# Designing a minibinder for a Pab87-related domain

A glutamate sits on one strand of this target, offering a negative charge at a site otherwise rich in arginines. The target is a peptidase S12 Pab87-related C-terminal domain-containing protein from a Verrucomicrobiota bacterium, and the binder is an 82-residue miniprotein. All structures and outcomes here are computed, with the predicted interface judged in place of any measurement.

Target sequence: MFGQKLRARYHITDTWLRRDGNWQIVASQAHRYYEDPAVGKADPNKFADFIGTYELASGQTRAVLSEGDTLFVERNGKKDQLLPETSDLFFRKGVEGRILFRYDKDGKVDALIDRRNNEDVVWRKKS

Starting binder: SRIRYRVVLFFLTPDGDLRSQEFIFDSLDEALRFLRETRLVPPSVVDELERRFREKGEKKVSIEIAEPGFPVVQVVVRRIEN

Here is the predicted structure of the unmutated complex.
Amino acid sequence: MFGQKLRARYHITDTWLRRDGNWQIVASQAHRYYEDPAVGKADPNKFADFIGTYELASGQTRAVLSEGDTLFVERNGKKDQLLPETSDLFFRKGVEGRILFRYDKDGKVDALIDRRNNEDVVWRKKS
Amino acid sequence: SRIRYRVVLFFLTPDGDLRSQEFIFDSLDEALRFLRETRLVPPSVVDELERRFREKGEKKVSIEIAEPGFPVVQVVVRRIEN
């Protein structure tokens, strides 16, 4: 990944590559110890609210869809199952991060929050 | 306590997955130099980061990148103390 190369070139507090002594190993250790949360209970009645197309400011999009009582995210023909942690909070098997559906003041889903590295990316639901 | 700057870059892989990368710098100048020199984000984004940290005194700035032609779709810079 180009990020590892970039870390090695700067005085960053990232985990070291073996030769560079940066923070790359700390990030790798956190990833190596990652375990999925327990699978919680979905509420399939909410899935109709989650289904749709979600967009970044760049214009790039991601779809959420359901098949029966199972929820998926899809982009570029690749479909990944969303496993519930709670009725609004989801994860993908083996992926460190969370997807949280956000509701507006009227109780409608208006975005999903894609959390990675303790920072959030907002994908806004298109009308 | 020691002040540092944590930069998280979000980007989309060719197969459409969202990925992130974390960098920690000993100073704002080093973080800004890294972003400007690598051209991972638009120069205007680096200018805005500098303005918000130096002129507005913000401790966390998140900027979404709408401009095409850059690999990063969002940058988050956070001042941290430990």
């Amino acid at each position: 990944m180009f990020g590892q190369k970039l870390r090695a070139r700067y005085h960053i507090t990232d985990t070291w590559l073996r030769r560079d002594g940066n923070w790359q190993i700390v990030a790798s250790q956190a990833h190596r110890y990652y375990e999925d949360p327990a699978v919680g209970k979905a509420d399939p009645n909410k899935f109709a609210d989650f289904i749709g197309t979600y967009e970044l400011a760049s214009g790039q999009t991601r779809a959420v869809l359901s098949e029966g009582d199972t929820l998926f995210v899809e982009r570029n023909g690749k479909k990944d199952q969303l496993l519930p942690e709670t009725s609004d909070l989801f994860f993908r098997k083996g992926v460190e991060g969370r997807i949280l559906f956000r509701y507006d003041k009227d109780g409608k889903v208006d975005a999903l929050i894609d959390r990675r590295n303790n920072e959030d990316v907002v994908w806004r639901k298109k009308s | 306590s020691r002040i540092r700057y944590r930069v998280v870059l979000f980007f989309l892989t060719p197969d459409g997955d969202l990925r992130s990368q974390e960098f920690i710098f000993d100073s704002l100048d080093e973080a800004l130099r890294f972003l400007r020199e690598t051209r991972l984000v638009p120069p205007s984004v680096v200018d805005e980061l500098e303005r918000r940290f130096r002129e507005k005194g913000e401790k966390k700035v998140s900027i979404e990148i709408a401009e095409p032609g850059f690999p990063v779709v969002q940058v988050v810079v956070r001042r941290i103390e430990n």

The glutamate is the target's Glu119, which initially forms salt bridges with the binder's Arg6, Lys60 and Arg78. Each design below modifies the working design, the best so far, and is compared with it.

## 1. What does arginine 78 to phenylalanine do?

The design ranks about the same and is not kept. On the binder's fourth strand, phenylalanine only grazes the target's Glu119, where arginine made a salt bridge. The pose shifts, and binder Arg6 loses its bridge too. New packing between binder Leu18 and target Arg116 may compensate.

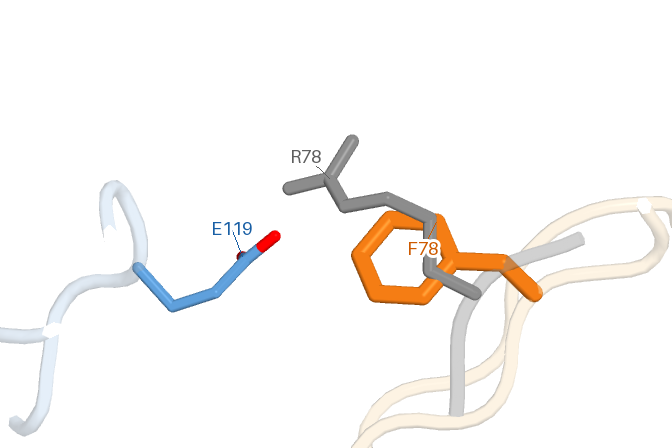
Arginine 78 to phenylalanine beside target Glu119, with the old side chain gray, the new one orange and target residues blue. Dashes in these pictures mark polar contacts in a single prediction; a bond that most other predictions lack is treated as absent in the text.

## 2. What about isoleucine 24 to phenylalanine with arginine 78 to lysine?

Again the ranking holds level, and the starting binder stays. Position 24, on the second strand, trades a glancing contact with target His11 for one with Arg9. Lys78 keeps the positive charge but finds no steady partner, another hint that this salt bridge is dispensable.

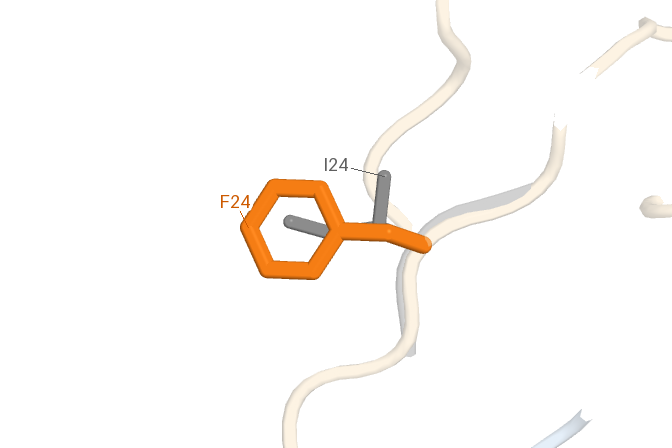
Isoleucine 24 to phenylalanine, with the old binder overlaid on the new pose and no target residue near enough to draw.

## 3. How do arginine 6 to lysine and isoleucine 65 to tyrosine fare?

Together they are predicted to impair binding greatly. Lys6, on the first strand, preserves arginine's bonds to target Glu119 and the Asn117 backbone. Tyr65, in a loop, merely brushes target Ala57 and Ser58. Binder Lys60 loses its salt bridge, but the contacts hardly explain so large a drop.

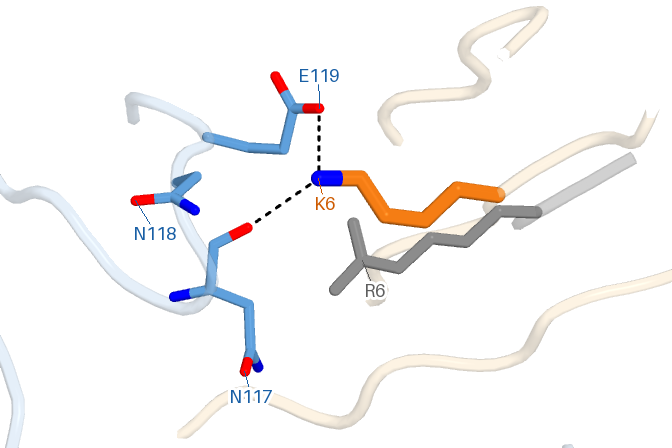
Arginine 6 to lysine, with target Asn117, Asn118 and Glu119.

## 4. What comes of leucine 18 to asparagine and glutamate 22 to tryptophan?

This second-strand pair ranks far worse. Asn18 keeps the backbone hydrogen bond to target Arg116 and adds a hydrogen bond to Asp114, but gives up leucine's contact with Val121. Trp22 rests against target Asn117, which glutamate only skimmed. Lost hydrophobic packing is a plausible cause, though the bulky tryptophan could also be responsible.

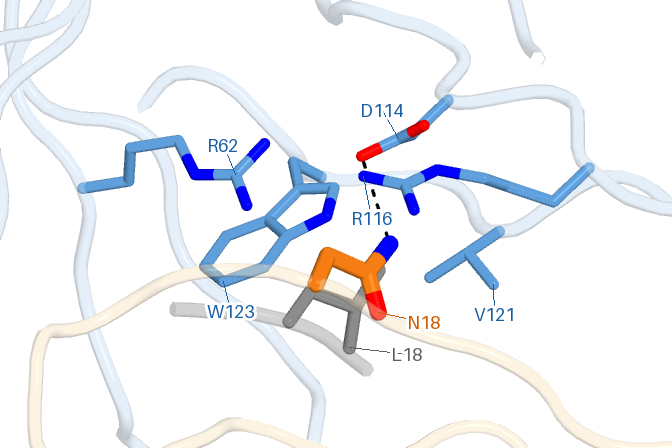
Leucine 18 to asparagine among target Arg62, Asp114, Arg116, Val121 and Trp123.

## 5. What happens with phenylalanine 10 to valine?

The change is predicted to impair binding. From the first strand, the ring lies against target Arg116, Glu119 and Val121, while valine reaches only Val121. Binder Ser20 also loses its hydrogen bond to target Asn117. Charged side chains have nonpolar stems, and a broad ring probably covers them better.

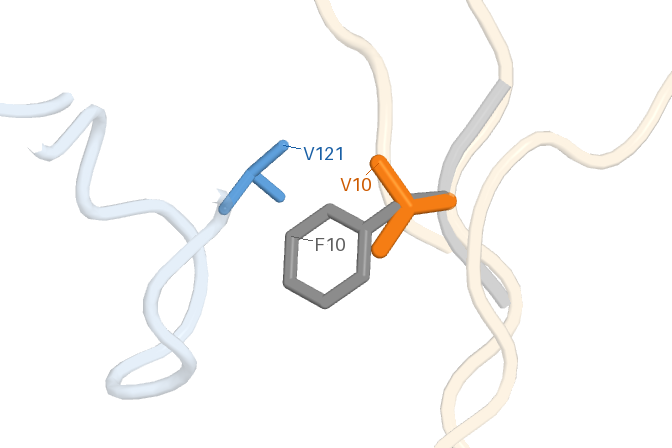
Phenylalanine 10 to valine near target Val121, with the old binder overlaid on the new pose.

## 6. And valine 76 to threonine?

It ranks better and becomes the working design. Both side chains lean on target Glu119 from the fourth strand, and threonine's hydroxyl may suit that charged neighbor, although no hydrogen bond between them appears. As the pose shifts, binder Leu18 meets target Arg116, and binder Glu64 hydrogen-bonds to the target's Ala57 backbone. Binder Lys60 lets go of Glu119.

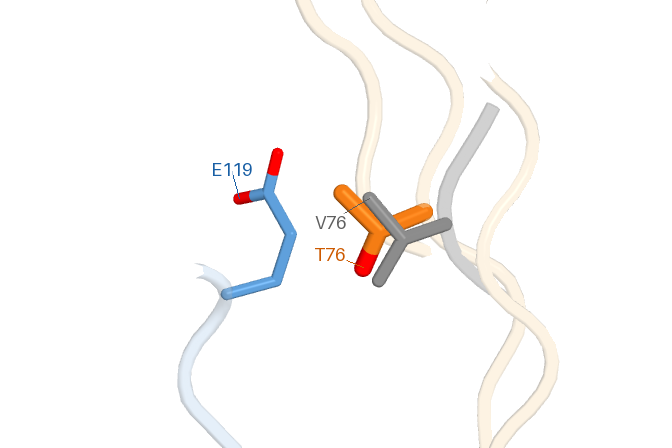
Valine 76 to threonine next to target Glu119.

## 7. What is the effect of arginine 6 to isoleucine?

Binding is predicted to suffer, so arginine stays. Isoleucine can neither bridge to target Glu119 nor hydrogen-bond to the Asn117 backbone, and it makes no lasting contact. Binder Val8 also slips off Glu119. Binder Lys60 regains its bridge, but apparently cannot stand in for Arg6.

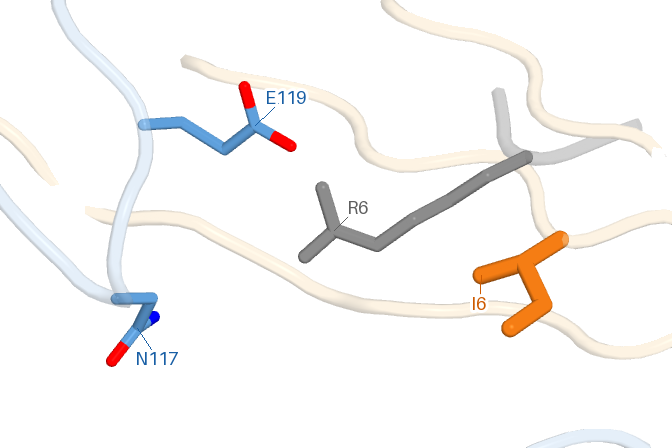
Arginine 6 to isoleucine, with target Asn117 and Glu119.

## 8. How do serine 20 to glutamine and glutamate 30 to lysine compare?

They rank worse. On the second strand, the longer Gln20 bonds to the target's Arg116 backbone instead of Asn117, while binder Phe10 and Asp17 lose their hold on Arg116. In the helix, Lys30 drops glutamate's contact with target Ala8. Glutamine may disrupt the arrangement around Arg116, but the two changes cannot be separated.

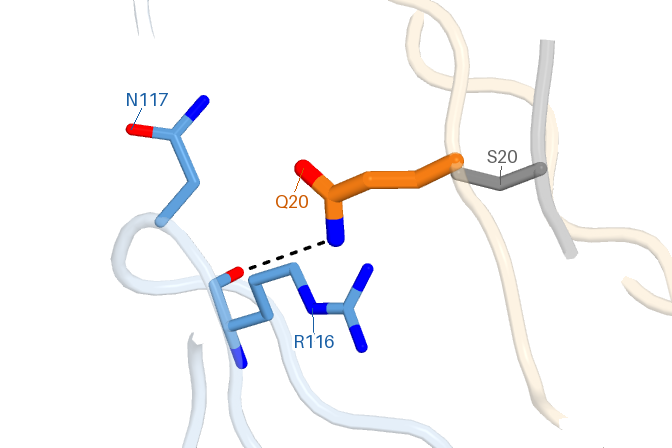
Serine 20 to glutamine beside target Arg116 and Asn117.

## 9. What follows from arginine 19 to glutamate and glutamine 21 to phenylalanine?

The pair is predicted to improve binding, and both changes join the working design. Neither second-strand position grips the target: 19 has no steady contact before or after, and 21 keeps only a glancing one with Asn117.

The pose shifts, however. Binder Asp17 gains salt bridges to target Arg62 and Arg75, and binder Asp15 reaches target Lys78, while binder Leu12 and Leu18 shed some packing. A more negative binder may sit better against this basic patch, though neither change is tested alone.

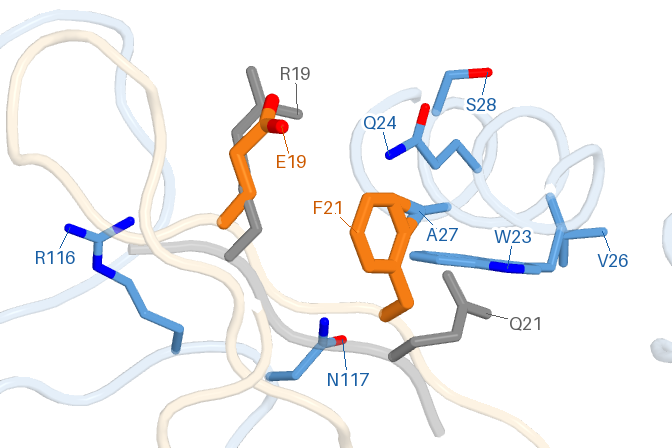
Arginine 19 to glutamate and glutamine 21 to phenylalanine, with target residues including Val26, Arg116 and Asn117.

## 10. Where do glutamate 22 to arginine and alanine 66 to leucine lead?

The result ranks far worse. Arg22 turns a faint contact with target Asn117 into a hydrogen bond, but binder Arg6 loses its own bond to that residue, and binder Asp15 loses its bridge to target Lys78. Leu66, in a loop, touches target Ala57 just as alanine did. Either added bulk or reversed charge could be unsettling the fit.

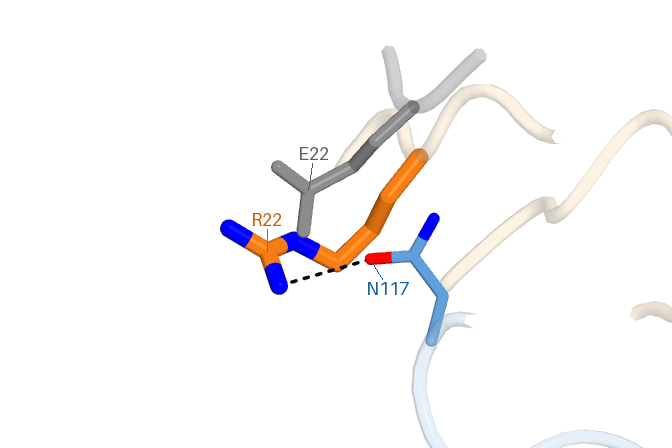
Glutamate 22 to arginine beside target Asn117.

## 11. What about glutamate 22 to leucine with glutamate 30 to methionine?

Predicted binding is essentially unchanged, and neither is adopted. Leu22 settles against target Val26, while Met30 loses glutamate's slight touch on target Tyr10. Neither glutamate seems essential.

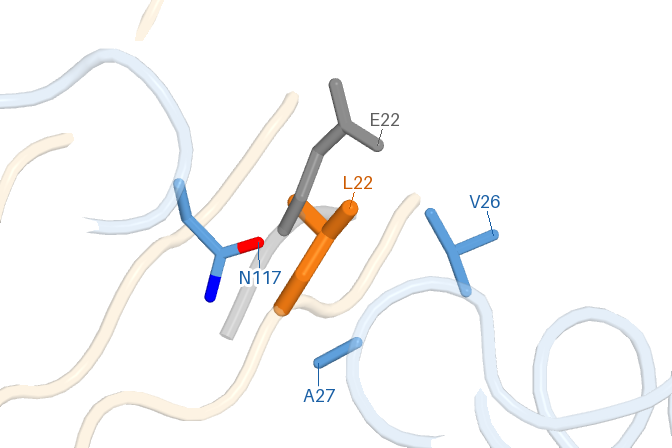
Glutamate 22 to leucine, with target Val26, Ala27 and Asn117.

## 12. How do phenylalanine 10 to arginine and leucine 18 to tyrosine perform?

They rank far worse, and the complex cannot be modelled with confidence. Both original residues cover target Val121, with Leu18 also touching Trp123. A positive charge near target Arg116 or an oversized ring at 18 might be at fault, but there are no reliable new contacts to check.

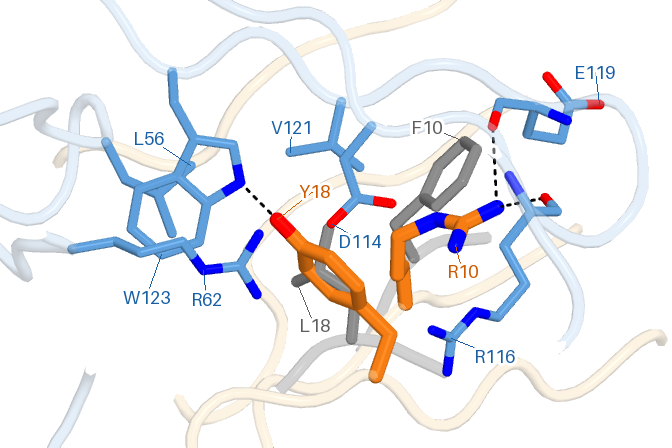
Phenylalanine 10 to arginine and leucine 18 to tyrosine, with target residues including Arg116, Val121 and Trp123.

## 13. What do serine 20 to leucine and threonine 38 to tyrosine bring?

A large loss of binding is predicted. Leu20 presses on target Arg116 and Asn117 but cannot make serine's hydrogen bond. Tyr38 reaches from the helix to target Leu17, where threonine had no stable contact. Meanwhile, binder Asp15 and Asp17 lose their bridges to target Lys78 and Arg75, respectively. The extra bulk may pull the binder away from the basic patch.

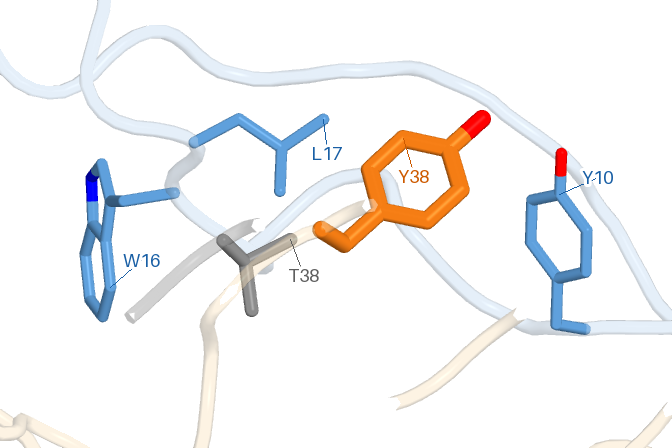
Threonine 38 to tyrosine near target Tyr10, Trp16 and Leu17.

## 14. What does threonine 38 to glycine do?

The ranking barely moves, and threonine stays. Neither residue holds the target, so this helix side chain appears to add little to the interface.

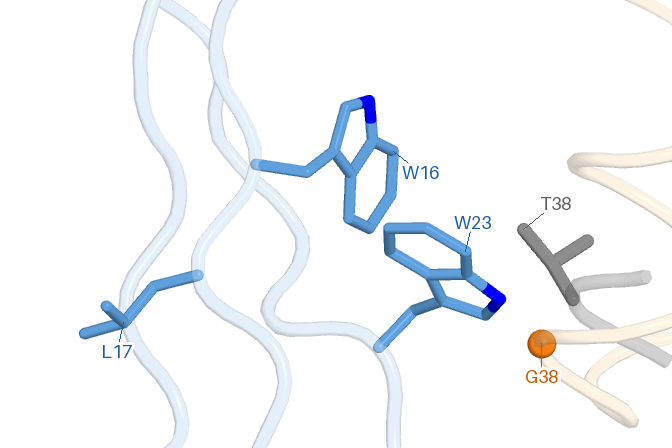
Threonine 38 to glycine, with target Trp16, Leu17 and Trp23.

## 15. How about phenylalanine 11 to leucine and phenylalanine 21 to glutamine?

This design ranks about level and is set aside. Position 11, on the first strand, has no steady target contact either way, and the restored Gln21 grazes target Asn117 as phenylalanine did. That hints that Glu19 matters more in design 9, although the change at 11 clouds the comparison.

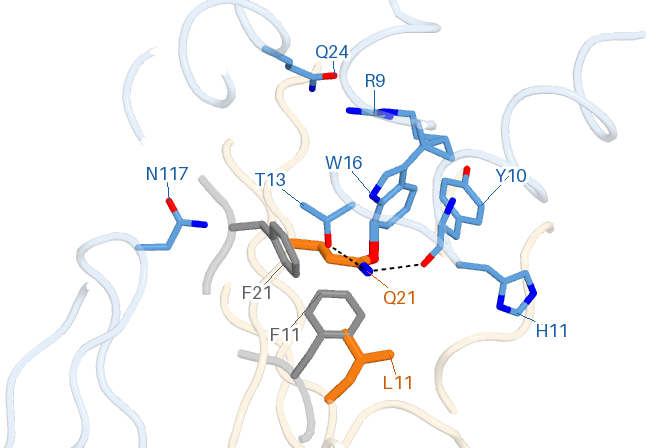
Phenylalanine 11 to leucine and phenylalanine 21 to glutamine, with target residues including Tyr10, His11 and Asn117.

## 16. And arginine 4 to methionine?

No real difference in binding is predicted, so the working design stands. The pose shifts, but neither side chain at this first-strand position engages the target consistently.

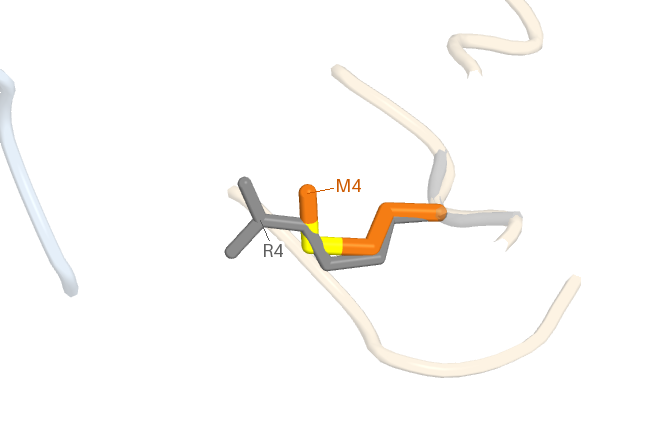
Arginine 4 to methionine, with the old binder overlaid on the new pose and no target residue near enough to draw.

## What does this target want?

The best overall is design 9, which carries valine 76 to threonine, arginine 19 to glutamate and glutamine 21 to phenylalanine. It ranks far better than the start, with a confidently predicted interface.

Final binder: SRIRYRVVLFFLTPDGDLESFEFIFDSLDEALRFLRETRLVPPSVVDELERRFREKGEKKVSIEIAEPGFPVVQVTVRRIEN

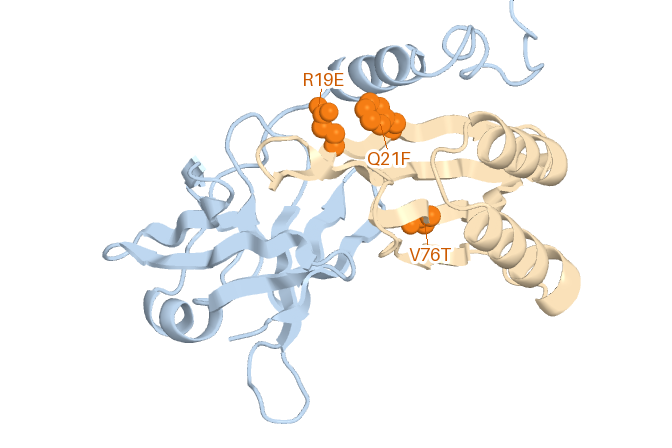
The final complex, with the target pale blue, the binder pale orange and side chains that differ from the start as orange spheres.

The predictions favor arginine over isoleucine at binder position 6, bonding to target Glu119 and Asn117, and threonine over valine at 76. They favor a broad ring at 10, spanning target Arg116, Glu119 and Val121. Paired changes suggest, less firmly, keeping hydrophobic Leu18 against target Val121 and Trp123, and a small hydrogen-bonding serine at 20.

The best design also presents acids to the target's basic patch: Asp15 pairs with Lys78, and Asp17 with Arg62, Arg75, Arg92 and Arg116. Binder positions 4 and 78 look more forgiving.

The predictions argue against shrinking Phe10, making position 6 nonpolar or enlarging Ser20. They also warn against counting on a new contact alone, since several designs gain one and still rank worse.